Changes to a nanobody designed against an RNHCP domain-containing protein

The target is an RNHCP domain-containing protein from unclassified Chloroflexota, possibly a single domain of it.

Target sequence: MSACKAIMQPIGLTMKRRKNKYGAWSFGELMLIHCCNDCGKISINRIAADDLVEKLMELFSESLSLSVNTRKLLERIGIDILQEEHAKLVVCQLQGVCQH

Starting nanobody, numbered sequentially along the chain: QVQLQESGGGLVQPGGSLRLSCAASGSTSSIQWMGWYRQVPGKERELVATILKSGTTYFADSARGRFTISRGNAKNTVYLQMNNLKPEDTAVYYCWSFSLGGRPRDTWGQGTQVTVSS

The two are predicted to dock like this:
Amino acid sequence: MSACKAIMQPIGLTMKRRKNKYGAWSFGELMLIHCCNDCGKISINRIAADDLVEKLMELFSESLSLSVNTRKLLERIGIDILQEEHAKLVVCQLQGVCQH
Amino acid sequence: QVQLQESGGGLVQPGGSLRLSCAASGSTSSIQWMGWYRQVPGKERELVATILKSGTTYFADSARGRFTISRGNAKNTVYLQMNNLKPEDTAVYYCWSFSLGGRPRDTWGQGTQVTVSS
């Protein structure tokens, strides 16, 4: 079985959780979910400093059309893809407009 | 565009076996994942099994150990071998695929009925 060959396509966003100073889980770093065009493997990658916010927002919006069943498969492999209820969090992380 | 066609459903006694087939056509080179979900009327569709383009497989807990999933030689056909069937396996089984061509999206077949009954 050959190793996965480099072309990776973004399919959505996820959040790498972190603990706050009280030990409770809170929101964390926004991350990209990629799928390899060669083998179908899923990987999680950091957002690069030069990624355009508008393109990341478009990706998030497009990823909301993934079926609930696709999202359940991602969850089974350990990936919590962000959904419509996380839209304010995504805007906060990408645009710096955080609601109190 | 991908089209999926299931076959192999039917009536079987408890303890019996069935093999479902799903043939993909159209833009099949863009398919990254194929698999099976099932649905009992009034309930959500639930994962049964998935196979990645790489051959890696995933199973729901209810299917693990009883079902196997495989691809045919041309990689455009997926098979679900279901053994030791139980009445609770009665459902419509849907073939499902996830594709990357253009924007990421999934596609569903029309479904095939599996009935496990004495």

All structures and binding effects here are predictions from modelled interfaces, not measurements.

The first candidate changes the binder's Phe98 to Leu in CDR3, where the ring packs against the target's Ile11 and Thr70. This is predicted to be neutral, so the starting design remains the running best. Leu keeps Thr70 but loses Ile11, which the binder's Leu100 picks up, perhaps compensating.

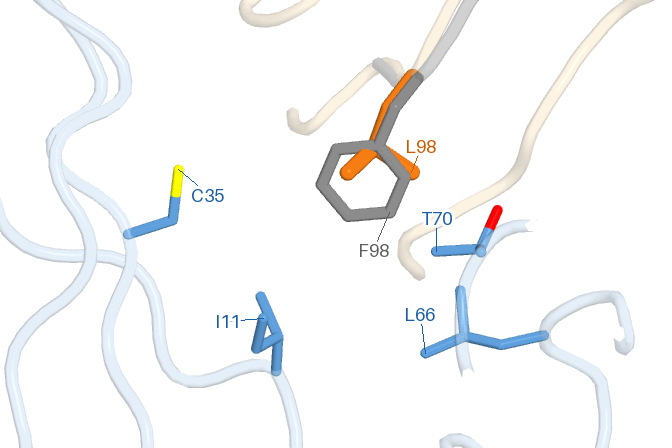
Phe98 to Leu beside target Ile11 and Thr70, with the old side chain gray, the new one orange and target residues blue. Only one of the repeated predictions is pictured each time, with dashes for its possible hydrogen bonds; a bond that most other predictions lack is treated as absent in the text.

Next come Leu100 to Ala and Asp106 to Asn, both in CDR3. Leu100 lies against the target's Gln9, Cys35 and Asn37, and Asp106 hydrogen bonds to target Ser67 and Thr70. The pair is predicted to be strongly deleterious and is dropped. No reliable binding mode emerges, and the loss of bulk cannot be separated from the loss of charge.

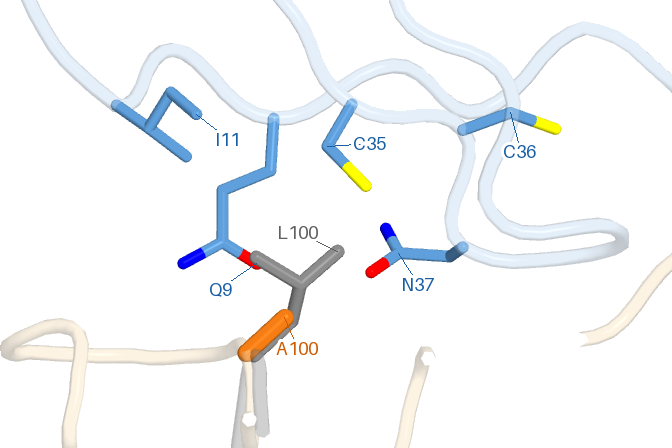
Leu100 to Ala, laid onto the earlier pose, near target Gln9, Cys35 and Asn37.

Asp106 to His, alone, replaces the carboxylate that bonds to the target's Ser67 and Thr70. The predicted effect is strongly deleterious, with no dependable placement of the binder. A carboxylate accepts hydrogen bonds well from such hydroxyls, and an imidazole ring is probably a poor substitute.

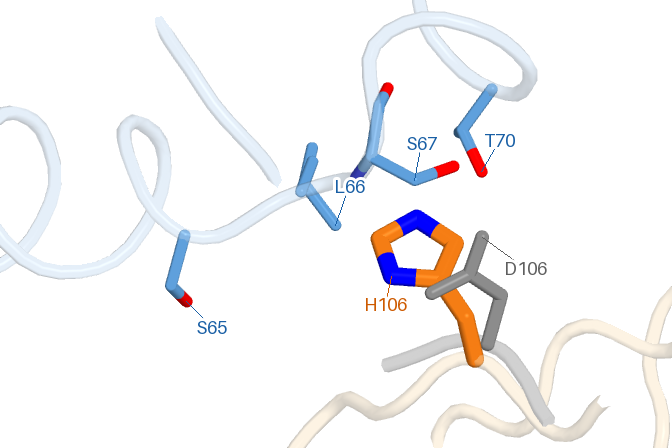
Asp106 to His, overlaid on the earlier pose, by target Ser67 and Thr70.

Another candidate combines Phe59 to Ala, Leu100 to Ile and Asp106 to Trp. Phe59, in CDR2, bonds through its backbone to the target's Arg76, while the other two hold the Gln9 and Ser67 regions of the target. The set is predicted to be strongly deleterious and yields no trustworthy complex. Losing the carboxylate could suffice, though the other changes may contribute.

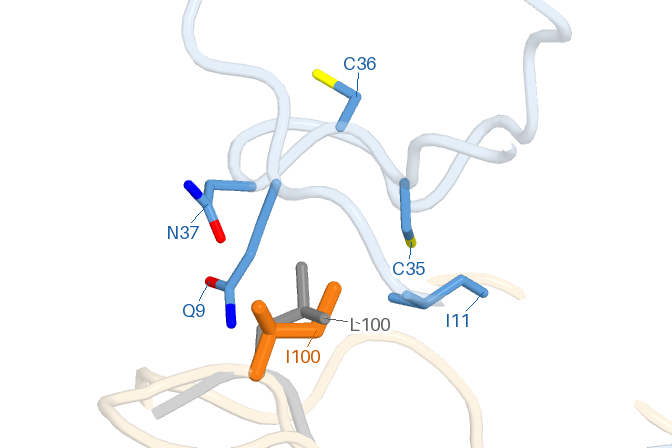
Leu100 to Ile, placed on the earlier pose, near target Gln9, Cys35 and Asn37.

Ser54 to Gln alters a CDR2 residue that rests on the target's Cys39 and shares a backbone hydrogen bond with it. The change is predicted to be neutral and is not kept. Gln preserves both contacts and adds a bond to the backbone of target Asp38, which may gain little over bonding to water.

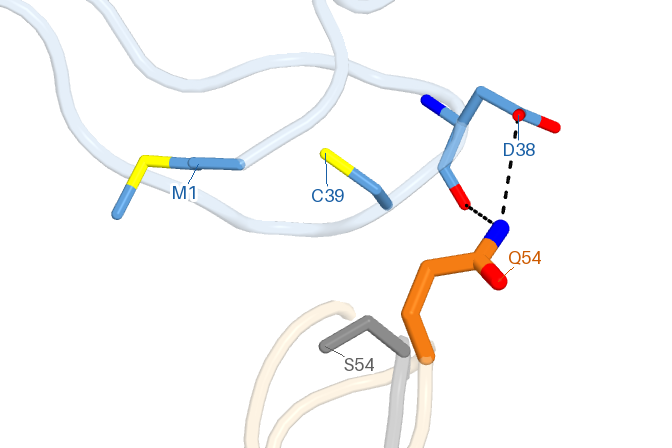
Ser54 to Gln beside target Asp38 and Cys39.

Leu100 to Arg puts a charge where Leu packs on the target's Gln9, Cys35 and Asn37. It is predicted to be strongly deleterious, and the binder finds no convincing pose. This uncharged patch probably cannot accommodate a long, positive side chain.

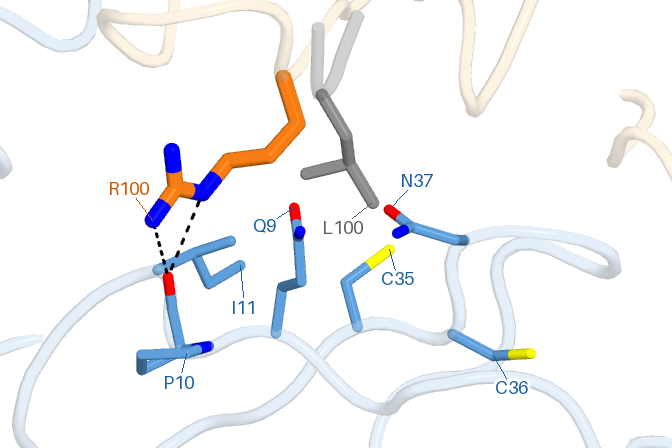
Leu100 to Arg among target Gln9, Cys35 and Asn37.

Asp106 to Ser offers a hydroxyl to the target's Ser67 and Thr70 in place of the carboxylate. This is predicted to be strongly deleterious, again leaving the pose uncertain. Since a small side chain fares like a bulky one, crowding alone is an unlikely explanation.

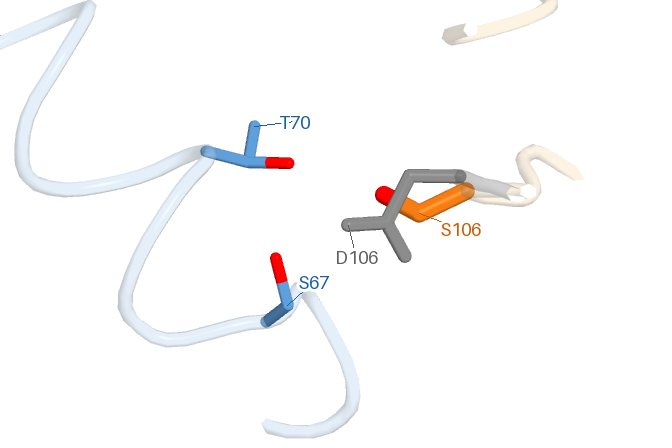
Asp106 to Ser, superimposed on the earlier pose, by target Ser67 and Thr70.

Ser54 to Lys is paired with Gly102 to Asn. Ser54 contacts the target's Cys39, and the backbone of Gly102, in CDR3, bonds to target Gln9. Together they are predicted to be neutral, and neither is kept. Lys forms a salt bridge with target Asp38 but loses the backbone bond to Cys39. Asn only grazes Gln9, whose bond passes to the binder's Gly101. These exchanges may roughly cancel.

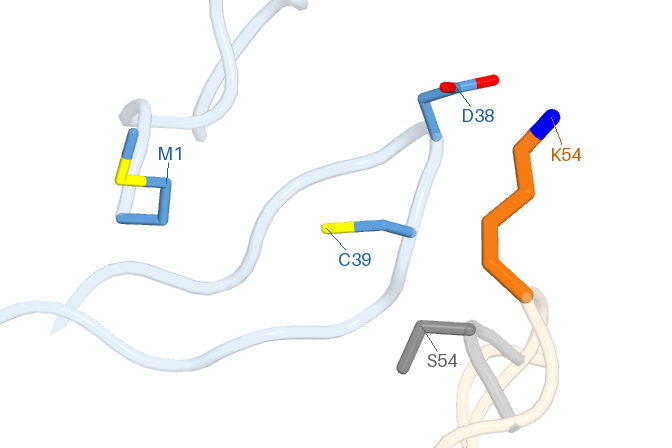
Ser54 to Lys next to target Asp38 and Cys39.

Trp33 to Ser and Trp96 to Asp replace two large rings. Trp33, in CDR1, covers the target's Cys35, Gly40, Ile42, Leu73 and Leu74, and Trp96, in CDR3, covers target Thr70 and Leu73. The candidate is predicted to be strongly deleterious, with no credible docked structure. Small polar residues presumably leave this hydrophobic surface uncovered, though each ring's share is unknown.

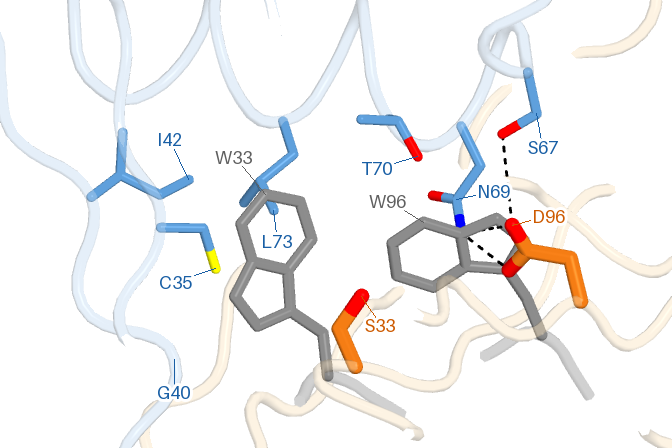
Trp33 to Ser and Trp96 to Asp, with target Cys35, Ile42, Thr70 and Leu73.

Leu52 to Gly removes a CDR2 side chain that only brushes the target's Cys39, Gly40 and Lys41. The prediction is neutral, and Leu stays. Gly makes no lasting contact, suggesting that this position contributes little.

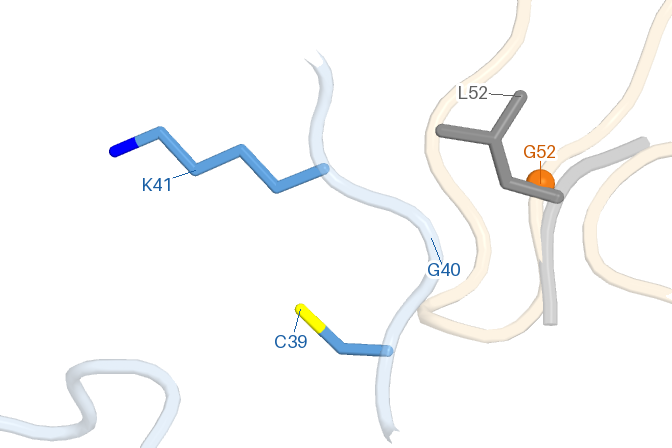
Leu52 to Gly near target Cys39, Gly40 and Lys41.

The next candidate makes Leu52 to Ile, Lys53 to Arg and Gly55 to Phe, all in CDR2. Leu52 skims the target, Lys53 bonds to the backbone of target Asn37 and packs on Asp38 and Cys39, and Gly55 has no stable contact. The combination is predicted to be neutral and is set aside. Ile reaches target Lys41, Arg bonds to the backbones of Asp38 and Cys39, and Phe finds no partner. This loop seems tolerant of rearranged contacts.

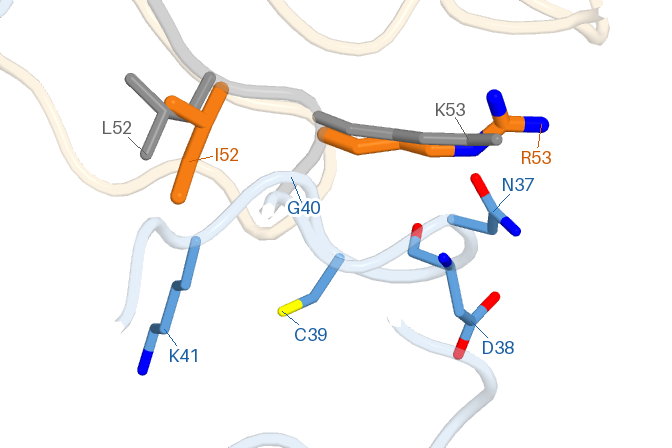
Lys53 to Arg and Leu52 to Ile along target Asn37 to Lys41.

Gln32 to Ala comes with Leu100 to Ile and Asp106 to Glu. Gln32, in CDR1, packs on the target's Cys35 and bonds to the backbones of Asn37 and Gly40. Leu100 shares that patch, and Asp106 holds target Ser67 and Thr70. The result is predicted to be neutral, leaving the starting design as the running best. Ala gives up Gln's bonds, Ile packs as Leu did, and Glu keeps the bonds to both Ser67 and Thr70. Glu's tolerance suggests that the carboxylate matters more than its exact reach.

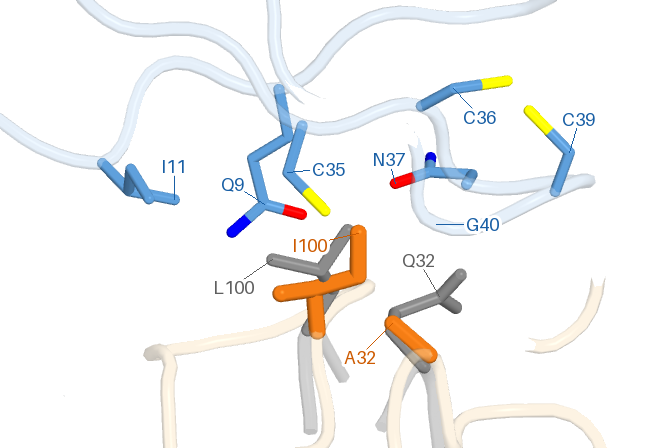
Leu100 to Ile and Gln32 to Ala around target Gln9, Cys35, Asn37 and Gly40.

Leu100 to Gly and Gly102 to Tyr redistribute bulk within CDR3. Both old residues bond through their backbones to the target's Gln9, and Leu100 also packs on Cys35 and Asn37. The pair is predicted to be beneficial and becomes the running best. Gly100 hardly touches the target, but Tyr102 packs on its Pro10, Lys55 and Leu59, and the binder's Gly101 gains a backbone bond with Pro10. A more flexible loop may let the ring reach this new surface, although neither change is tested alone.

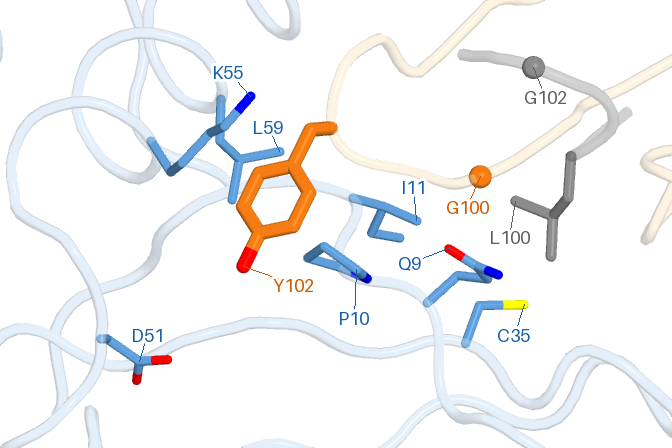
Leu100 to Gly and Gly102 to Tyr, with target Gln9, Pro10, Lys55 and Leu59.

Tyr58 to Lys changes a CDR2 residue that touched the target's Ile77 at the start but has no steady contact in the running best. It is predicted to be beneficial and is carried forward. Lys also makes no persistent contact, and the binder's Asp106 loses its packing on target Thr70, so the contacts do not explain the gain.

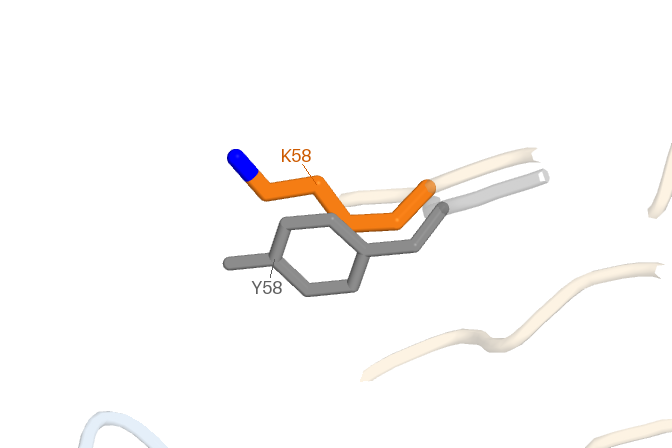
Tyr58 to Lys, with no target residue close enough to draw.

Gly101 to Met adds a side chain at the CDR3 position whose backbone now bonds with the target's Pro10. The change is predicted to be deleterious and is discarded. Met only skims target Gln9 and Asn37, the backbone bond disappears, and the binder's Tyr102 leaves Pro10, Lys55 and Leu59. Gly probably permits the loop shape that seats the ring.

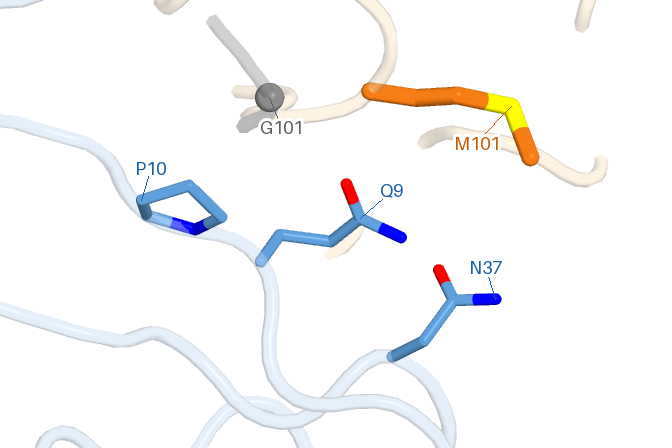
Gly101 to Met near target Gln9, Pro10 and Asn37.

Thr28 to Val accompanies Asp106 to Gln. Thr28, in CDR1, has no regular target contact, whereas Asp106 bonds to the target's Thr70 and to both the side chain and backbone of Ser67. This candidate is predicted to be strongly deleterious and gives no reliable pose. Gln resembles the tolerated Glu without its charge, which points to the missing carboxylate, though Val's role is not isolated.

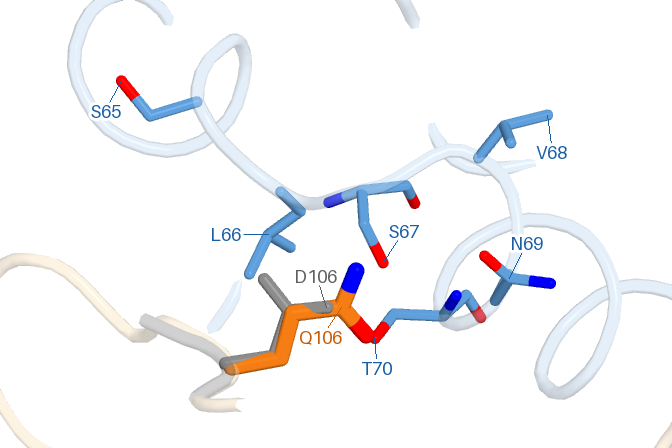
Asp106 to Gln, laid onto the earlier pose, beside target Ser67 and Thr70.

Gln32 to Leu, Lys53 to Gln and Pro104 to Ile span all three CDRs. In the running best, Gln32 contacts the target's Cys35, Lys53 contacts Asn37 through Cys39, and Pro104 sits against Ile11, Leu59, Glu62, Ser63 and Leu66. The set is predicted to be beneficial and becomes the running best. Leu packs on target Cys35 and Asn37, Gln retains only Asn37, and Ile meets the same residues as Pro. The binder's Trp33 trades target Gly40 and Ile42 for Ile77. Ile may fill its largely hydrophobic site better, but no single change can be credited.

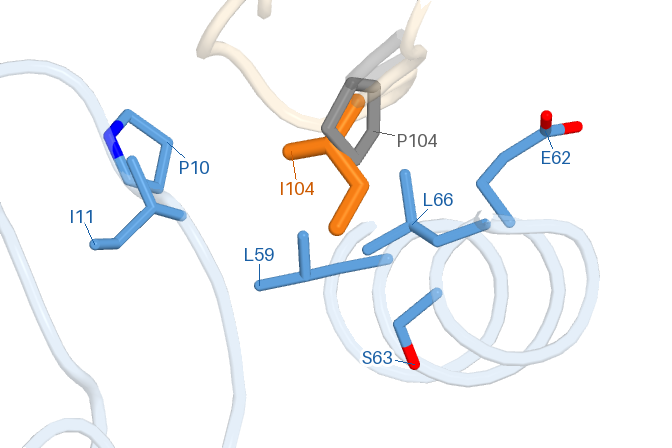
Pro104 to Ile against target Ile11, Leu59, Glu62, Ser63 and Leu66.

That candidate is the overall best, with a confidently modelled interface and a large predicted improvement over the start. It carries Gln32 to Leu, Lys53 to Gln, Tyr58 to Lys, Leu100 to Gly, Gly102 to Tyr and Pro104 to Ile.

Final sequence: QVQLQESGGGLVQPGGSLRLSCAASGSTSSILWMGWYRQVPGKERELVATILQSGTTKFADSARGRFTISRGNAKNTVYLQMNNLKPEDTAVYYCWSFSGGYRIRDTWGQGTQVTVSS

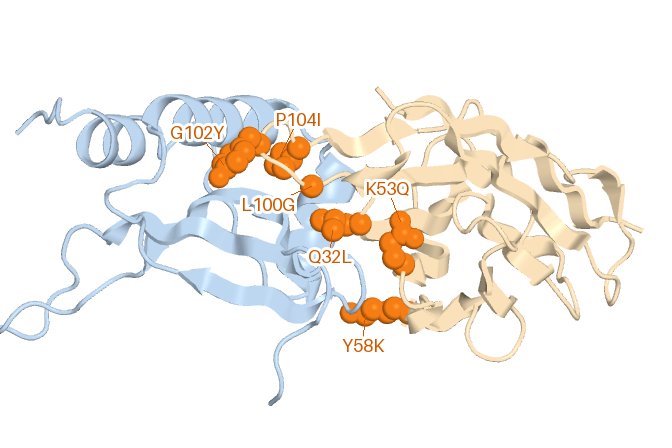
The final complex, target pale blue and binder pale orange, with side chains that differ from the start as orange spheres.

For this target, the predictions most clearly favor a carboxylate at binder position 106, facing target Ser67 and Thr70. They also favor keeping Trp33 and Trp96 over the target helix bearing Leu73, Leu74 and Ile77. In CDR3, the preferred arrangement has Gly100 and Gly101 leading into Tyr102 on target Pro10 and Leu59, with hydrophobic residues at 98 and 104 around target Ile11 and Leu66. The binder's Arg103 and Arg105 form modelled salt bridges at the target's Glu58 and Glu62 patch, as does framework Glu44 with target Lys72, though none is varied here.

Binder positions 32 and 52 to 55 appear permissive, and extra polar contacts to target Asp38 bring no clear predicted gain by themselves. The predictions argue against losing the acid at 106, placing Arg at 100, adding bulk at 101, or replacing both tryptophans with small polar residues.